Biochemist: The target is a DUF928 domain-containing protein from Chroococcales.

Target sequence: MKKLFISVLVAALSISYEIEAQTIQNKKKITFSAPTNRKRIPQQISSSMSRGCQRNLPKVTLLTPPEFVGTTTSKQTEVFIYFQEKPTNSPIYLTLSKFDESQAIIEKQVEIAQEGVTKIQLPIELEVDQIYQWSITLVCQSHPKRIDENEEVSGLIERVDLPPVLSRKINQASTWEQANLYASQGIWHESLKFTQNTPQFNELLKQVGIKIEKRQI

Starting nanobody, numbered sequentially along the chain: QVQLVESGGGLVQAGGSLKVSCAASGRTDSIAATAWFRQAPGKEREFVSGILPLGSTYYADSVKGRFTISRDNTKNTVSLQMDSLKPEDTAVYYCAAMEGWLIKYDKPSDYDYWGQGTQVTVSS

Predicted starting complex, target first:
Amino acid sequence: MKKLFISVLVAALSISYEIEAQTIQNKKKITFSAPTNRKRIPQQISSSMSRGCQRNLPKVTLLTPPEFVGTTTSKQTEVFIYFQEKPTNSPIYLTLSKFDESQAIIEKQVEIAQEGVTKIQLPIELEVDQIYQWSITLVCQSHPKRIDENEEVSGLIERVDLPPVLSRKINQASTWEQANLYASQGIWHESLKFTQNTPQFNELLKQVGIKIEKRQI
Amino acid sequence: QVQLVESGGGLVQAGGSLKVSCAASGRTDSIAATAWFRQAPGKEREFVSGILPLGSTYYADSVKGRFTISRDNTKNTVSLQMDSLKPEDTAVYYCAAMEGWLIKYDKPSDYDYWGQGTQVTVSS
């Protein structure tokens, strides 16, 4: 009788403690600190609409800062995009070019399995301290040879190095600590990577002014 | 595996025009770049022109403004329109395809698949 009562009380206290810990985790604040040496970008980098395509192409948003160049420290660079709805019957291409060069160096078809956030790994290793333009192009099926009829959204990315001391600190950190360290250093793409599936992912988007338009009911 | 078949070579007078075509078959969805190279007798194979899947194009300086590369995705065909031909354009023209993701398109060693070549001869 007393052992069963104590076991039930311990189980109830353990459940209450787990609920409180979950609430504390969800209240963690992340702050993105844009670097003082950040590079600003032209306002022309935004979504476009094709005039010759039917309006069944879903809206895509690049999850990158709209007013300055987002950075990465990864050799295997990952970028994030948002689809308002799953694209169907529309080939999706990732394009990459050096910012000061007009010609694309990569034009790769990518698979989008679902609406919402998709992670794309860039197919090459970026050069350190080189700014690239990356784009998502939805090919209009009526006019596959006319680029001005496709829907295209562009952004900028730059690979940077971290000091070795900071890099070692990040490698030893928990996922939350990695996210917080990257955000405090103004490293955009890894801040998103280490906040995936958490409320802090959306907090970061708001902090740099990324607007996501969900489908209306 | 990708197979490439060239067609359209031949003999033409200087100042004339010729179109060569490259039909691709097999697993073409993995191609990162398609290019034309040429080889004159006793010379190394040289880059002429290249095209990416969405239609971004590259040209050797010697052919800029005279040659036009294009893609027809419905036929899986890449074509090279050659205008204002000169005797020095005489060569075997090769179609090549790259699966690798490289940022340099002018090195023959980076291309994984090659066609048999088609002879282009420009007479004086």
């Amino acid at each position: 009788m007393k052992k069963l009562f104590i076991s039930v009380l311990v189980a109830a206290l353990s459940i209450s403690y787990e609920i409180e810990a979950q609430t504390i985790q969800n209240k963690k604040k992340i702050t993105f600190s844009a670097p003082t040496n950040r590079k600003r970008i032209p306002q022309q980098i935004s979504s476009s609409m094709s005039r010759g395509c039917q309006r069944n192409l879903p809206k895509v948003t690049l999850l990158t800062p709209p007013e300055f160049v987002g950075t990465t420290t990864s050799k295997q660079t990952e970028v994030f995009i948002y689809f308002q709805e799953k694209p169907t019957n529309s080939p999706i291409y990732l394009t990459l070019s050096k910012f000061d060069e007009s010609q694309a160096i990569i034009e790769k078809q990518v698979e989008i399995a679902q609406e919402g956030v998709t992670k794309i790994q860039l197919p090459i290793e970026l050069e350190v301290d080189q700014i690239y333009q990356w784009s998502i192009t939805l090919v209009c099926q009526s006019h596959p040879k006319r680029i001005d009829e496709n829907e295209e959204v562009s952004g900028l990315i730059e690979r940077v190095d971290l000091p070795p001391v900071l890099s070692r600190k990040i490698n030893q950190a928990s996922t939350w600590e990695q996210a917080n360290l990257y955000a405090s250093q103004g490293i955009w793409h890894e801040s998103l990577k280490f906040t995936q599936n958490t409320p802090q992912f959306n907090e970061l988007l708001k902090q740099v002014g990324i607007k996501i338009e969900k489908r209306q009911i | 595996q990708v197979q490439l078949v060239e067609s359209g070579g031949g003999l033409v007078q200087a100042g004339g025009s010729l179109k060569v075509s490259c039909a691709a078959s097999g697993r073409t969805d993995s191609i990162a770049a398609t290019a034309w190279f040429r080889q004159a007798p006793g010379k190394e194979r040289e880059f002429v022109s290249g095209i990416l899947p969405l239609g971004s194009t590259y040209y050797a300086d010697s052919v800029k403004g005279r040659f036009t590369i294009s893609r027809d995705n419905t036929k899986n065909t890449v074509s090279l329109q050659m205008d204002s031909l000169k005797p020095e354009d005489t060569a075997v023209y090769y179609c090549a395809a790259m699966e690798g993701w490289l940022i340099k398109y002018d090195k023959p060693s980076d291309y994984d698949y090659w066609g048999q070549g088609t002879q282009v001869t420009v007479s004086s």

Structural biologist: All structures and binding outcomes here are computed by a model, not measured.

Biochemist: The first round is L102F+Y105F, in the binder's CDR3. L102 grazes target I105, while Y105 rests against that residue and hydrogen-bonds to its backbone. What is the net effect on binding?

Structural biologist: A large predicted loss, so the starting design remains our reference. No reliable binding pose emerges. Removing the tyrosine hydroxyl may cost that hydrogen bond, though either substitution could be responsible.

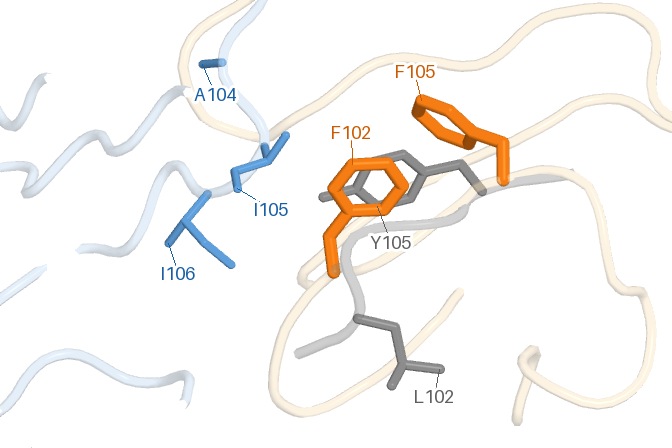
L102F+Y105F overlaid on the reference pose, with old side chains gray, new ones orange and target A104, I105 and I106 blue. Dashes in these pictures mark polar contacts in a single prediction; the discussion ignores those that don't recur across predictions.

Biochemist: Binder L52 lies against target A104, I105 and E107, and binder W101 against I106, E107, K108 and P123. What happens with L52Y+W101F?

Structural biologist: Binding probably deteriorates sharply, and the model cannot place the binder with confidence. Tyrosine may crowd position 52, or phenylalanine may cover too little of the tryptophan's patch.

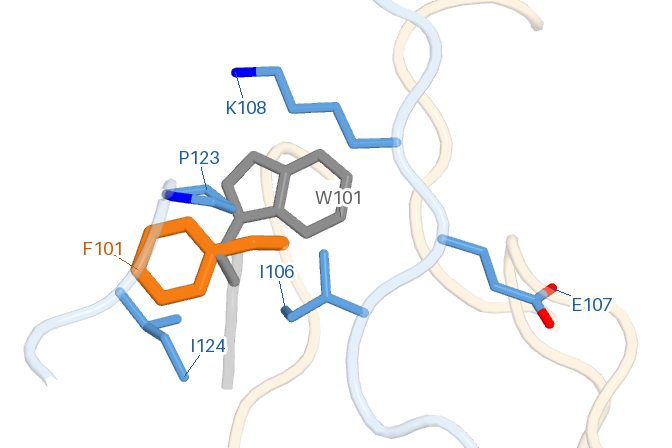
W101F overlaid on the reference pose, near target I106, E107, K108 and P123.

Biochemist: In CDR2, S56 hydrogen-bonds to target E107. Does S56F help or hurt?

Structural biologist: It hurts badly in the prediction, leaving no trustworthy pose. The likely problem is trading a small hydrogen-bond donor for a bulky nonpolar ring beside a carboxylate.

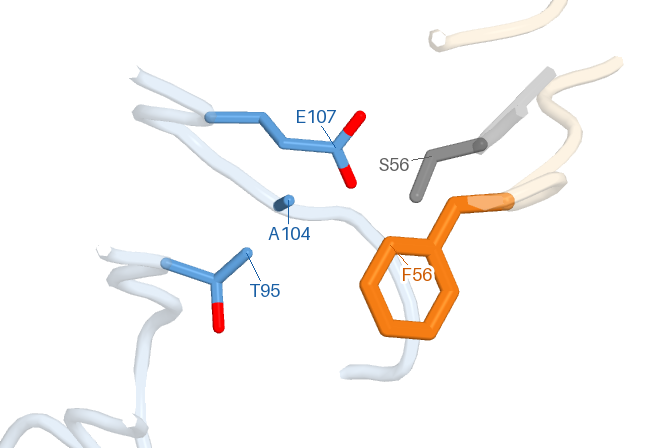
S56F with target T95, A104 and E107.

Biochemist: Binder L54 touches target Y93, E107 and T137, and its backbone hydrogen-bonds to E107. Binder I103 contacts target I105 and I124. Is binding worse or better with L54V+I103R?

Structural biologist: Much worse, as modelled, with no dependable arrangement. Valine may reach too short a distance, and arginine brings charge to a pair of isoleucines, but their effects cannot be separated.

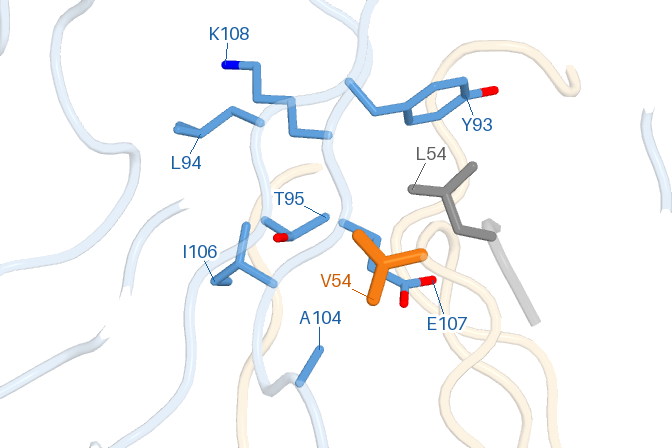
L54V overlaid on the reference pose, near target Y93, T95 and E107.

Biochemist: How does W101Y+I103M+S109E look? Binder W101 covers target I106, E107, K108 and P123, binder I103 meets target I105 and I124, and binder S109 has no lasting contact.

Structural biologist: Promising: predicted binding improves greatly, and this becomes the reference. Y101 keeps the tryptophan's partners except E107, M103 keeps both isoleucines and adds target Y132, and E109 finds no steady partner. Flexible methionine may fill that hydrophobic patch better, but the gain belongs to the three together.

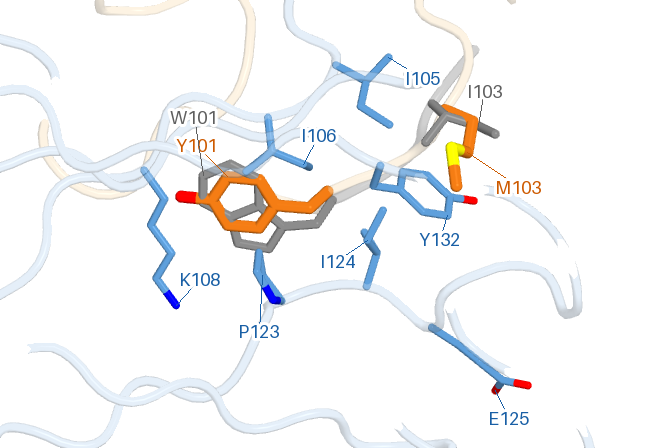
W101Y+I103M with target I105, I106, K108, P123, I124 and Y132.

Biochemist: In this reference, binder L52 leans on target E107. What is the net effect of L52S?

Structural biologist: A large net loss in computed binding. Serine hydrogen-bonds to E107, but the pose shifts. Binder L102 gains packing and a backbone-to-backbone hydrogen bond with E107, and binder M103 reaches target I106. Meanwhile, CDR2 loses backbone hydrogen bonds from L54 and G55 to target E107, and from T57 to target Q103. Leucine apparently helps hold the loop where those bonds can form.

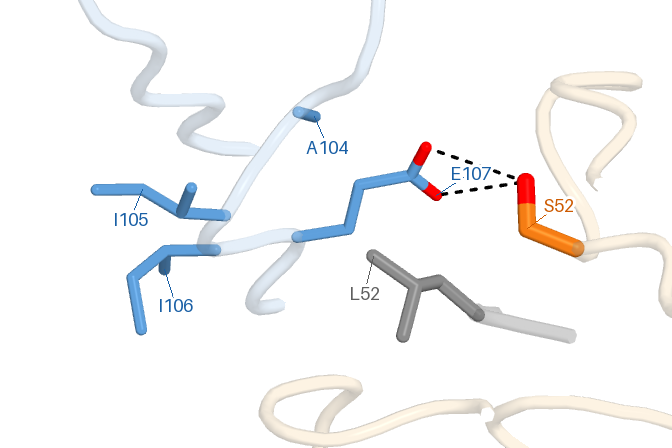
L52S with target A104, I105, I106 and E107.

Biochemist: Binder Y58 touches target Q103 and hydrogen-bonds to the backbone of A104. Binder L54 sits on target Y93, E107 and T137, and binder Y101 on I106, K108 and P123. What happens with L54Q+Y58F+Y101N?

Structural biologist: Binding probably deteriorates severely, and no convincing pose is found. Two packing side chains become polar amides and a hydroxyl disappears; any of these could contribute.

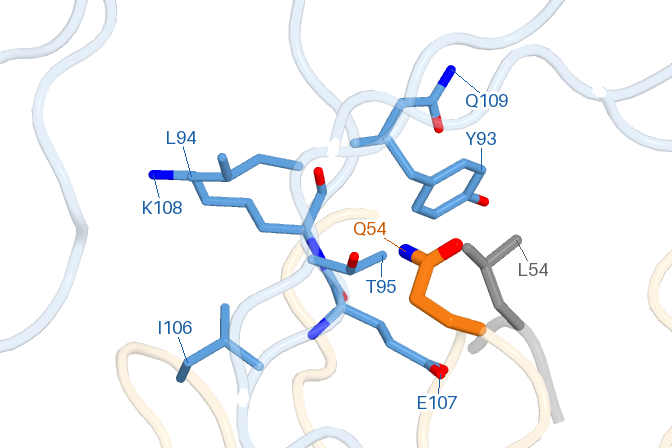
L54Q overlaid on the reference pose, near target Y93, T95 and E107.

Biochemist: Binder P53 only brushes target Y93 and E107. Does P53R help or hurt?

Structural biologist: It is predicted to hurt greatly, leaving the binder's placement uncertain. Such light contacts don't explain that. Proline may shape CDR2 by restricting its backbone, or arginine may not fit.

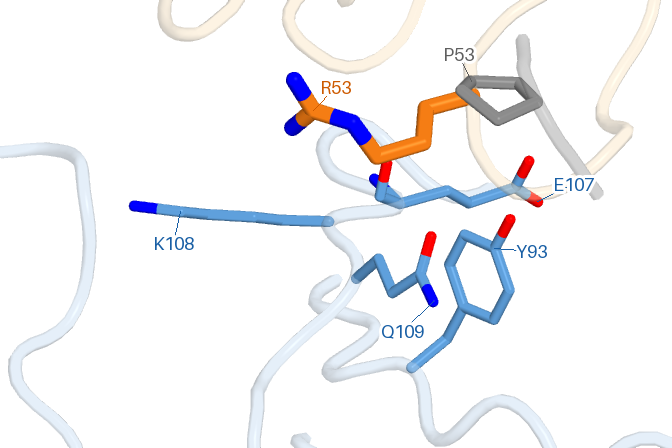
P53R overlaid on the reference pose, near target Y93, E107, K108 and Q109.

Biochemist: The backbones of binder L54 and G55 both hydrogen-bond to target E107, while binder Y101 covers the patch around target P123. Is binding worse or better with L54Y+G55N+Y101R?

Structural biologist: Far worse, by prediction, without a reliable pose. Larger residues might distort the loop around E107, and arginine might be unwelcome beside the target's positively charged K108.

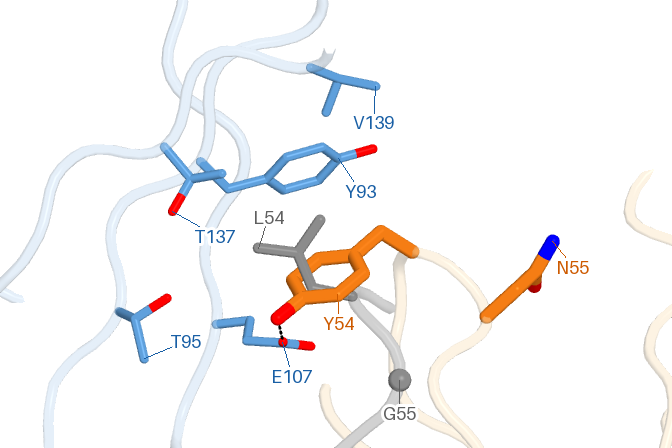
L54Y+G55N with target Y93, T95, E107, T137 and V139.

Biochemist: How does L54M+S56L look? Both binder residues engage target E107, with L54 also touching target Y93 and T137.

Structural biologist: Poor; expected binding falls steeply, and the pose is unresolved. Like phenylalanine earlier, leucine removes the hydroxyl at position 56, a plausible cause, although methionine may share the blame.

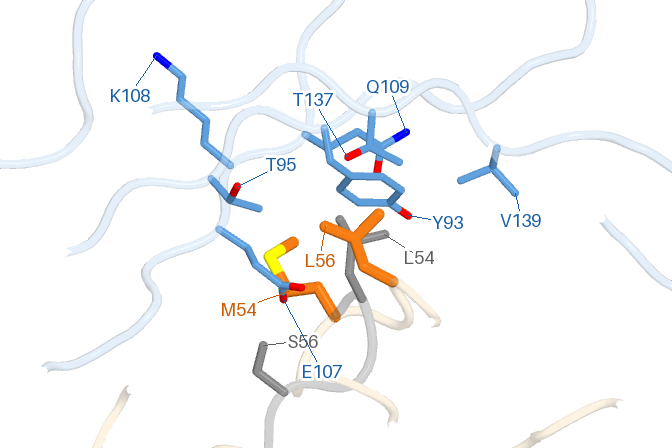
L54M+S56L with target Y93, T95, E107 and T137.

Biochemist: M98, in CDR3, makes no persistent contact with the target. What is the net effect of M98L?

Structural biologist: A net gain in predicted binding, so it joins the reference. L98 has no steady contact either, so the contacts offer no explanation. An indirect effect on CDR3's shape is possible.

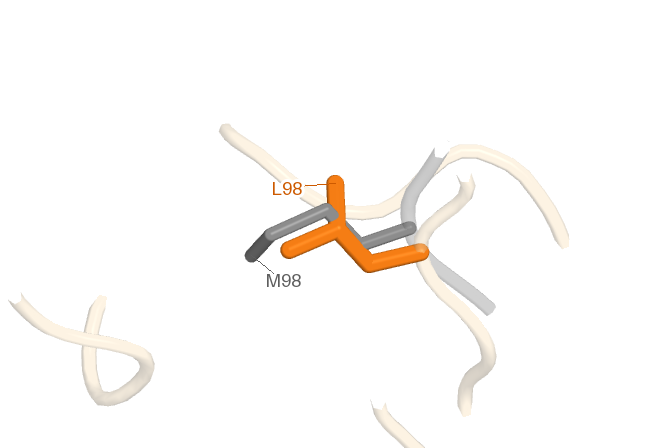
M98L, with no target residue close enough to draw.

Biochemist: Binder L102 skims target I105, I106 and I124, binder M103 nestles against I105, I124 and Y132, and binder E109 lacks a stable partner. What happens with L102P+M103R+E109S?

Structural biologist: Binding probably deteriorates heavily, with no credible pose. Arginine again puts charge at a hydrophobic patch, though it is never tried alone there, and proline could bend the loop unfavorably.

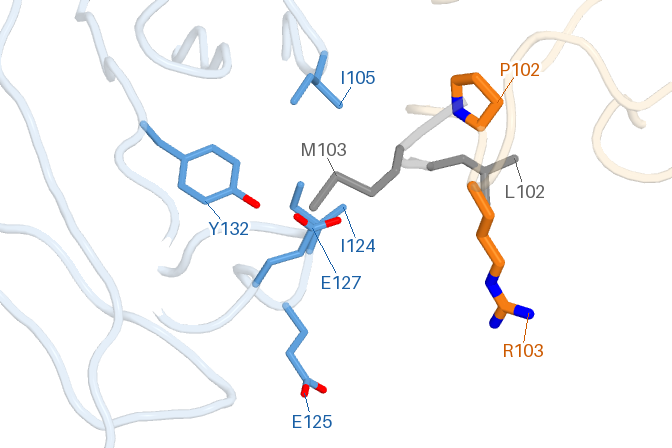
L102P+M103R overlaid on the reference pose, near target I105, I124 and Y132.

Biochemist: Binder Y101 still rests on target I106, K108 and P123. Does Y101D help or hurt?

Structural biologist: It hurts modelled binding severely, and no clear pose remains. Aspartate could in principle pair with K108, but that apparently cannot replace an aromatic ring's broad packing.

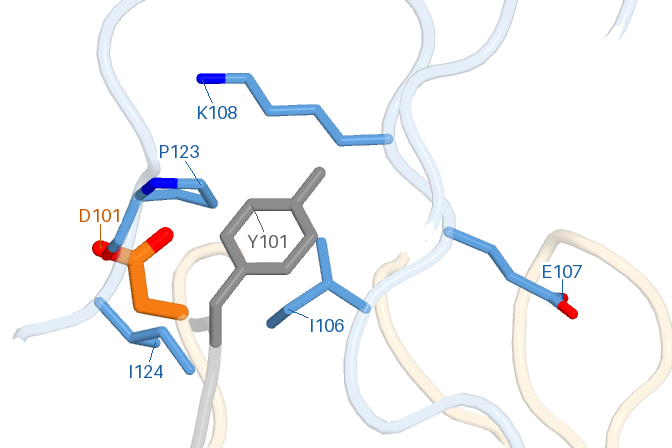
Y101D overlaid on the reference pose, near target I106, K108 and P123.

Biochemist: Binder G100 has no regular target contact, and its neighbor Y101 occupies that same patch. Is binding worse or better with G100K+Y101W?

Structural biologist: Better, as predicted, and both substitutions are carried forward. W101 keeps the tyrosine's partners and regains target E107, while binder S56 adds a backbone hydrogen bond to E107. K100 makes no steady contact. The larger ring may help, but this round doesn't separate it from the lysine.

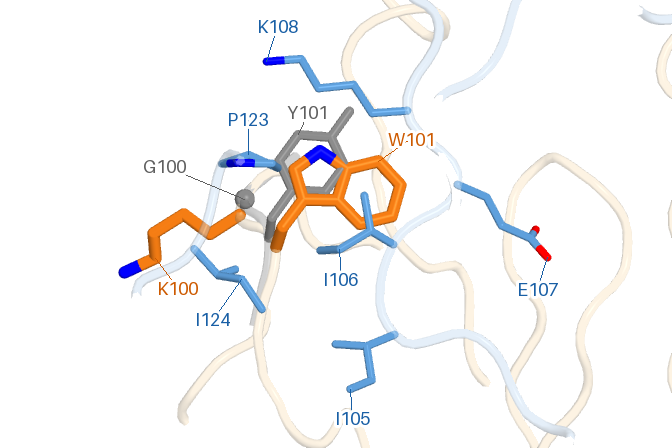
G100K+Y101W with target I106, E107, K108 and P123.

Biochemist: Which design is best overall?

Structural biologist: That one, with predicted binding far better than at the start. It carries M98L+G100K+I103M+S109E, with tryptophan restored at 101.

Final sequence: QVQLVESGGGLVQAGGSLKVSCAASGRTDSIAATAWFRQAPGKEREFVSGILPLGSTYYADSVKGRFTISRDNTKNTVSLQMDSLKPEDTAVYYCAALEKWLMKYDKPEDYDYWGQGTQVTVSS

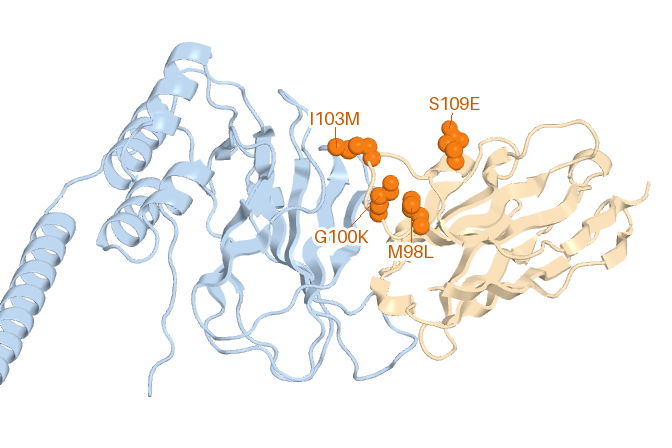
The final complex, with the target pale blue, the binder pale orange and side chains that differ from the start as orange spheres.

Biochemist: What does this target want from a binder?

Structural biologist: The predictions favor CDR2 and CDR3 gripping the target's stretch from Q103 to K108. In CDR2, they favor leucines at 52 and 54 for packing, proline at 53, and a small hydrogen-bonding serine at 56. The backbone from 54 to 56 hydrogen-bonds to target E107, and that of T57 to target Q103. Binder tyrosines 58 and 105 bond to the target's backbone.

In CDR3, they favor a large aromatic at 101, tryptophan or tyrosine, over target I106, K108 and P123, and a hydrophobic residue such as methionine at 103 against target I105, I124 and Y132. Leucine at 98 helps without a steady contact.

They argue against serine at 52, arginine at 53, nonpolar bulk at 56 and aspartate at 101. Arginine at 103, replacing L54 and removing the hydroxyl of Y58 or Y105 also look risky, though that evidence comes only from combined substitutions.